Student: How does a binder cover a patch of greasy side chains with charged residues at its rim? That is the problem posed by this peptide maturation system acyl carrier-related protein from Clostridium.

The target sequence is MEAILEKTLDKQQVLDKLSEVIERRFNFSVKEISPSWENELILGSKFGFTPRELIYLFFEVQKEFNLRIPQEHILDGSFKTLAGIADSILQVYESEN

The starting 63-residue minibinder, our first reference, is SKEEQIEKLIEAAIKKADEIFEKYEKIAKENGLDGEKSEEFEENLLEEIMEILAKLAKALQQN

Computed backbone of the complex, before any changes:
Amino acid sequence: MEAILEKTLDKQQVLDKLSEVIERRFNFSVKEISPSWENELILGSKFGFTPRELIYLFFEVQKEFNLRIPQEHILDGSFKTLAGIADSILQVYESEN
Amino acid sequence: SKEEQIEKLIEAAIKKADEIFEKYEKIAKENGLDGEKSEEFEENLLEEIMEILAKLAKALQQN
């Protein structure tokens, strides 16, 4: 049963989970910063994370989604925005199946 | 142990990230960008931090 139901996530579901993780772990309501919050630079003025918070977010993503982010997804710039992080997460899930 | 190695890598990454952030905050203040960062500064800061994250991601892949 579980194996049949796995990997039903889409990008919006991943983005919603990312926003929930950020609110819970960082006490920050990311959906309120801009109509296009998913495309705001994480270290930019609207999002306002510090570099150490971005490093913490990297580890929180790996924990909450139970995966490891490959170096390639960092080098291609995916971790600059939540939309990019969501793309990285989906690509990892697809490669694991 | 691998846990101790990873913890030390994280500590080093955080320390370097803090140093880079202080550098950028100082440059922004000296150039009159008080309270706001220019888009160029934001991109440059991100790139330096991405370099740190890339090293962490590589280390985790190679354990």

Tutor: The binder lays two helices across it, with salt bridges to target Arg52 and Lys80. All structures and outcomes here are computed, not measured.

Student: What does L45A+I52L do to the binder?

Tutor: It ranks far worse, with no reliable pose. Binder Leu45, in the second helix, rests on target Leu43 and Pro51, while Ile52 only grazes target Ile55. Alanine probably leaves a hydrophobic gap.

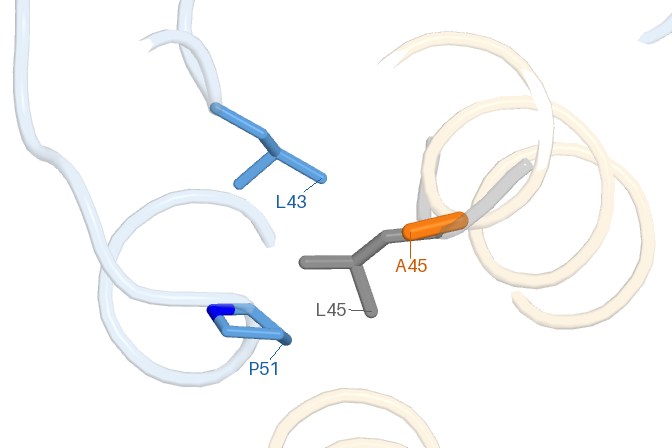
L45A beside target Leu43 and Pro51, with the old side chain gray, the new one orange and target residues blue. In every panel, a dashed line is a polar contact in that particular model; the text counts only contacts that most of the models share.

Student: And D18Q+M50F+I52Q?

Tutor: The predicted effect is strongly negative, and the pose becomes uncertain. Glutamine cannot replace Asp18's salt bridge to target Arg52. A rigid ring may also fit poorly where Met50 nestles among target Leu54, Ile74, Phe79 and Lys80.

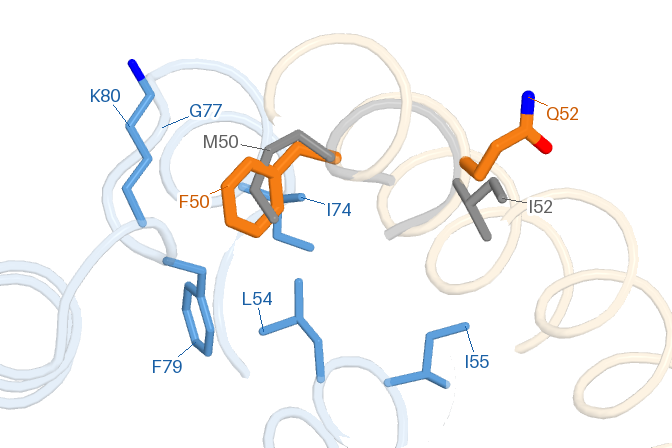
M50F and I52Q near target Leu54, Ile55, Ile74 and Phe79.

Student: How about I14V+L45K+K58R?

Tutor: The calculation heavily disfavors it. Shorter Val14 keeps target Arg52 and Ile55 but loses Tyr56, and Lys45 finds no lasting partner. Arg58 adds a hydrogen bond to target Gln71, but both Asp18's and Glu47's salt bridges disappear.

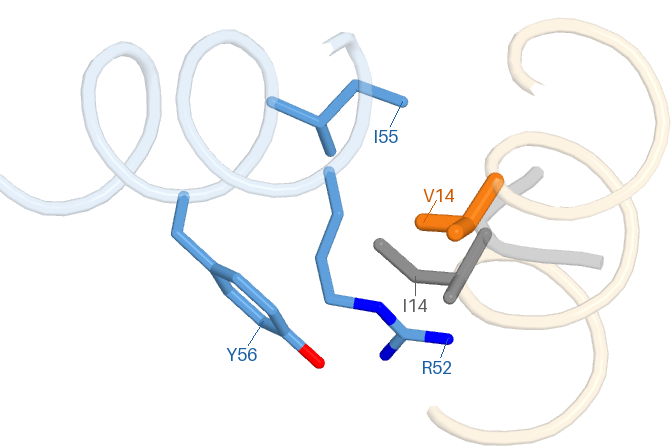
I14V with target Arg52, Ile55 and Tyr56.

Student: What happens with L46E+E47D?

Tutor: It is predicted to be very harmful. Leu46 touches target Leu41, Leu43 and Lys80, whereas glutamate keeps only Leu43. Shorter Asp47 loses the salt bridge to Lys80. A charge is probably a poor cover for those leucines.

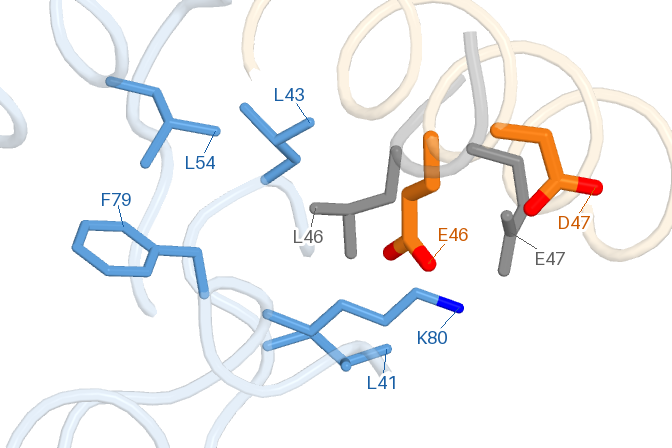
L46E and E47D near target Leu41, Leu43 and Lys80.

Student: What of E43N+A57W+L60E?

Tutor: This mutant ranks much worse and has no dependable pose. Asn43 lacks the charge that pairs with target Lys80. Tryptophan may crowd Ala57's spot against target Phe58 and Gln71, and glutamate puts a charge where Leu60 meets target Phe58 and Phe59.

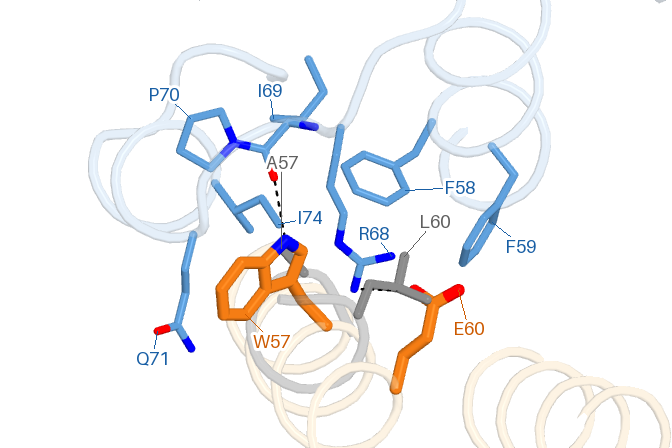
A57W and L60E near target Phe58, Phe59 and Gln71.

Student: And A17M+E47W+K58N?

Tutor: The predicted effect is negative. Met17 adds target Ile55 to Pro51, Trp47 trades a salt bridge for packing on target Asp76, Gly77 and Lys80, and Asn58 stays on target Gln71. Binder Glu11 replaces Asp18 at target Arg52, while Ile14 and Phe21 each lose a contact, suggesting that the first helix shifts.

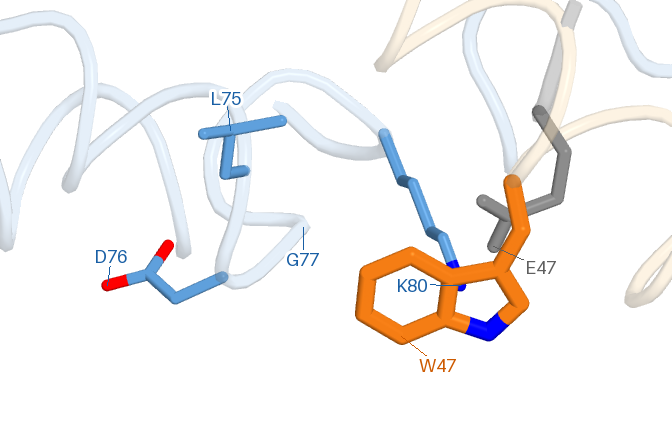
E47W with target Asp76, Gly77 and Lys80.

Student: How does I49Y+L53M+A54E fare?

Tutor: It is strongly disfavored, with no trustworthy placement. Ile49 covers target Leu43 and Pro51, Leu53 sits centrally on target Leu54, Ile55, Phe58 and Ile74, and Ala54 lies against target Ile74 and Leu75. Added bulk or charge may not fit there.

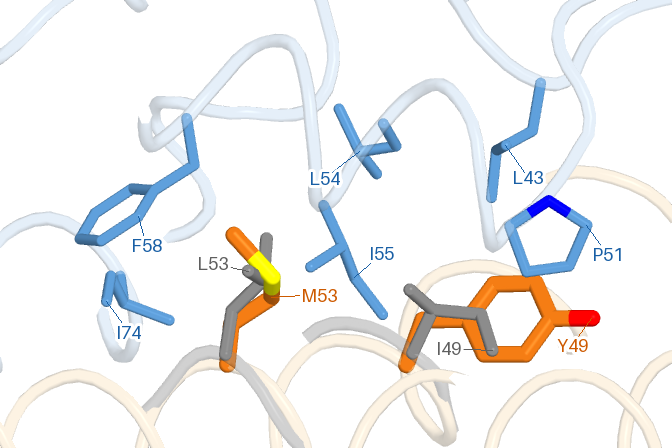
L53M and I49Y near target Leu43, Pro51, Ile55 and Phe58.

Student: What about L46A+L56R+Q61V?

Tutor: It ranks far worse, and the pose is unresolved. Alanine shortens the group covering target Leu41 and Leu43, arginine brings charge to Leu56's place on target Phe59, and valine cannot make Gln61's hydrogen bond to the backbone of target Gln71. Any could contribute.

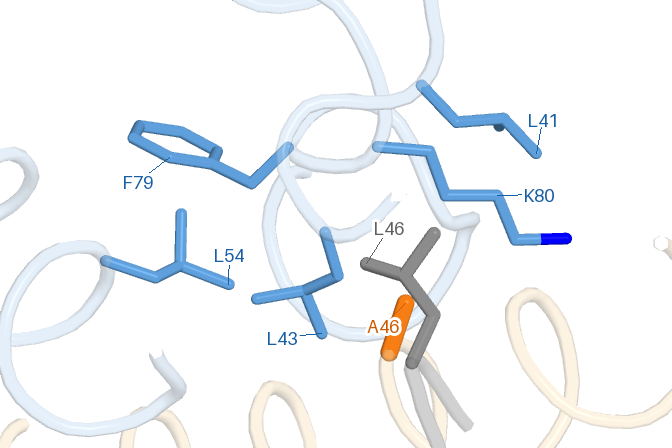
L46A near target Leu41, Leu43 and Lys80.

Student: And I10K+M50L?

Tutor: The predicted effect is positive, so this becomes the reference. Lys10, in the first helix, keeps target Phe59 and adds Tyr56, plausibly because its long chain and positive tip suit aromatic rings. Leu50 retains target Ile74, Phe79 and Lys80 but loses Leu54, and binder Leu46 loses target Leu41. Neither mutation can be credited alone.

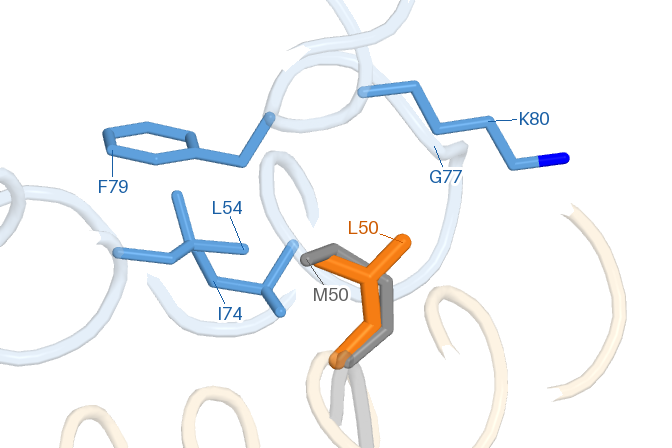
M50L near target Leu54, Ile74, Phe79 and Lys80.

Student: What does A17S+L45P do?

Tutor: The calculation disfavors it. Ser17 still touches target Pro51, as alanine does. Pro45 loses Pro51 and only brushes target Leu43, and proline may also disturb the helix.

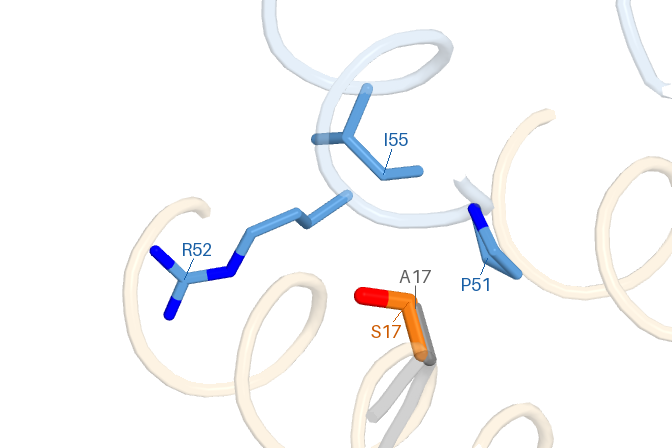
A17S with target Pro51, Arg52 and Ile55.

Student: How about K10D+I52A?

Tutor: A large negative effect is predicted, with no credible pose. Short, negative aspartate probably suits target Tyr56 and Phe59 less than lysine does. Ile52 has little target contact, so any cost of trimming it may lie within the binder.

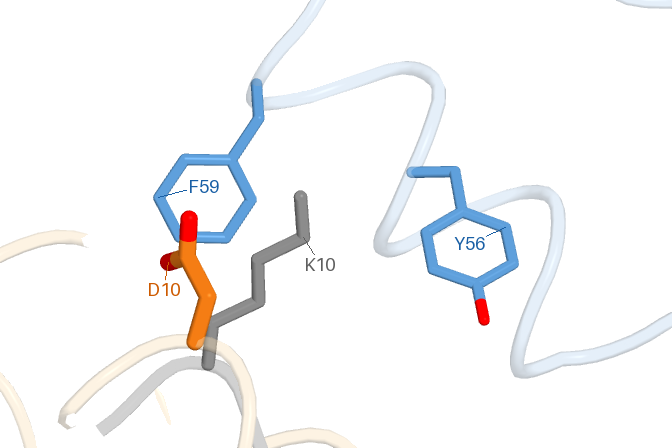
K10D, laid onto the reference's pose, beside target Tyr56 and Phe59.

Student: And D18A+L53F?

Tutor: This mutant ranks much worse and cannot be placed with confidence. Alanine removes the charge facing target Arg52, and phenylalanine may overfill Leu53's hydrophobic seat, which in this reference includes target Phe79.

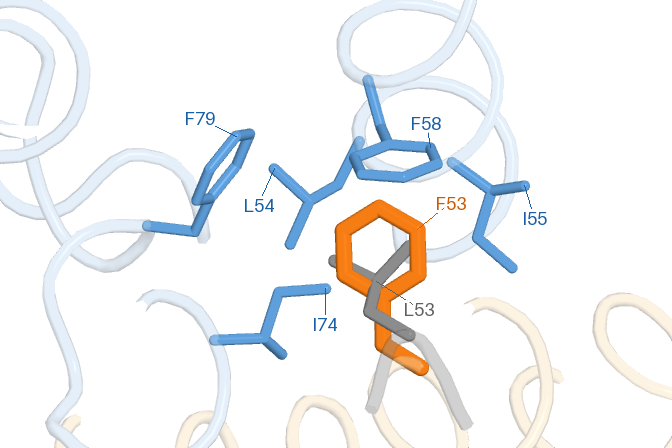
L53F among target Leu54, Ile55, Phe58, Ile74 and Phe79.

Student: What comes of A17V+E43D+L53S?

Tutor: It is predicted to be highly harmful, again leaving the pose in doubt. Small, polar serine would leave that same seat underfilled. Valine adds bulk against target Pro51, and aspartate shortens the reach toward target Lys80.

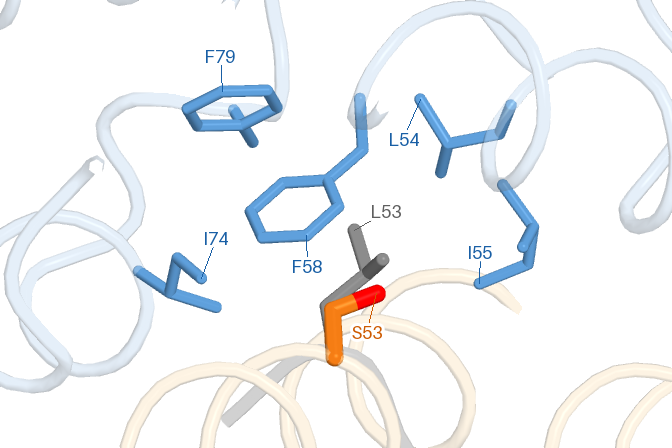
L53S among target Leu54, Ile55, Phe58, Ile74 and Phe79.

Student: What about F21H+L60K?

Tutor: It is predicted to be harmless, ranking about level, so the reference stays. Histidine's ring keeps Phe21's contacts with target Thr50 and Pro51. Lys60 swaps target Phe59 for Gln62, retaining Phe58 and the backbone hydrogen bond to Arg68. These edge positions seem to accept some polarity.

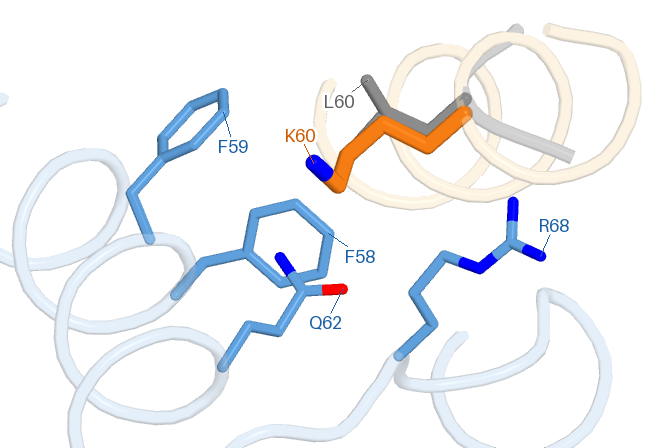
L60K near target Phe58, Phe59, Gln62 and Arg68.

Student: And I52M+L56M+A57G?

Tutor: The calculation strongly disfavors it. Met52 remains marginal, Met56 loses leucine's hold on target Phe58 and Phe59, and Gly57 loses target Phe58 and Gln71. Binder Ile6 and Leu9 now meet Phe59, hinting at a shifted fit. Glycine may also loosen the helix.

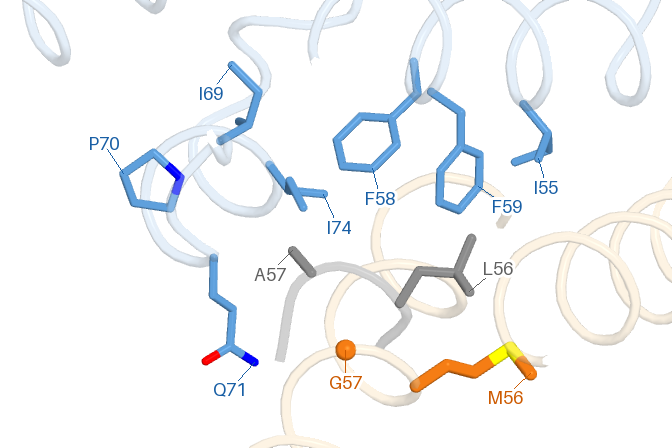
A57G and L56M near target Phe58, Phe59 and Gln71.

Student: How does E22A+E42V+L53I fare?

Tutor: It ranks better and becomes the reference. Val42 gives up glutamate's hydrogen bond to the backbone of target Ser45, keeps Gly44 and adds Leu41 and Leu43, plausibly a better match for this greasy loop. Binder Glu43 and Leu46 also gain Leu41. Ile53 keeps leucine's partners except target Phe79, and position 22 makes no stable contact either way. Binder Ile49 loses target Leu43, and Leu60 its backbone hydrogen bond. The gain belongs to the set as a whole.

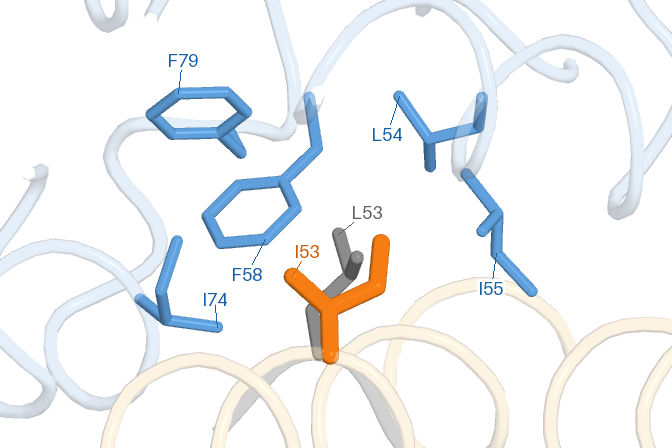
L53I near target Leu54, Ile55, Phe58, Ile74 and Phe79.

Student: Which design is best overall?

Tutor: That last mutant, carrying I10K+E22A+E42V+M50L+L53I. It ranks far better than the start, with a confidently predicted interface.

Its sequence is SKEEQIEKLKEAAIKKADEIFAKYEKIAKENGLDGEKSEEFVENLLEEILEIIAKLAKALQQN

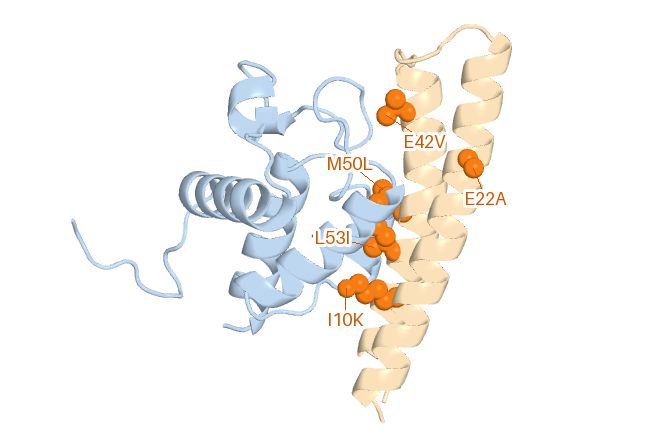
The whole final complex, with the target pale blue, the binder pale orange and side chains that differ from the start as orange spheres.

Student: So what does this target want from a binder?

Tutor: The predictions favor a strip of medium-sized aliphatic side chains along the second helix, though mutations always come in groups, so each preference is an inference. Binder Val42, Leu45, Leu46 and Ile49 cover target Leu41, Leu43 and Pro51. Leu50 and Ile53 fill the center around target Ile74, Leu56 meets target Phe59, and Ala54 and Ala57 allow a close approach.

On the first helix, they favor Lys10 and Ile14 near target Tyr56, a small Ala17 and a ring at 21 beside target Pro51. At the rim, binder Asp18 and Glu43 pair with target Arg52 and Lys80.

The predictions argue against shrinking or charging the strip, putting aromatic rings at binder positions 49, 50, 53 or 57, introducing proline or glycine into that helix, and removing the acid that faces target Arg52.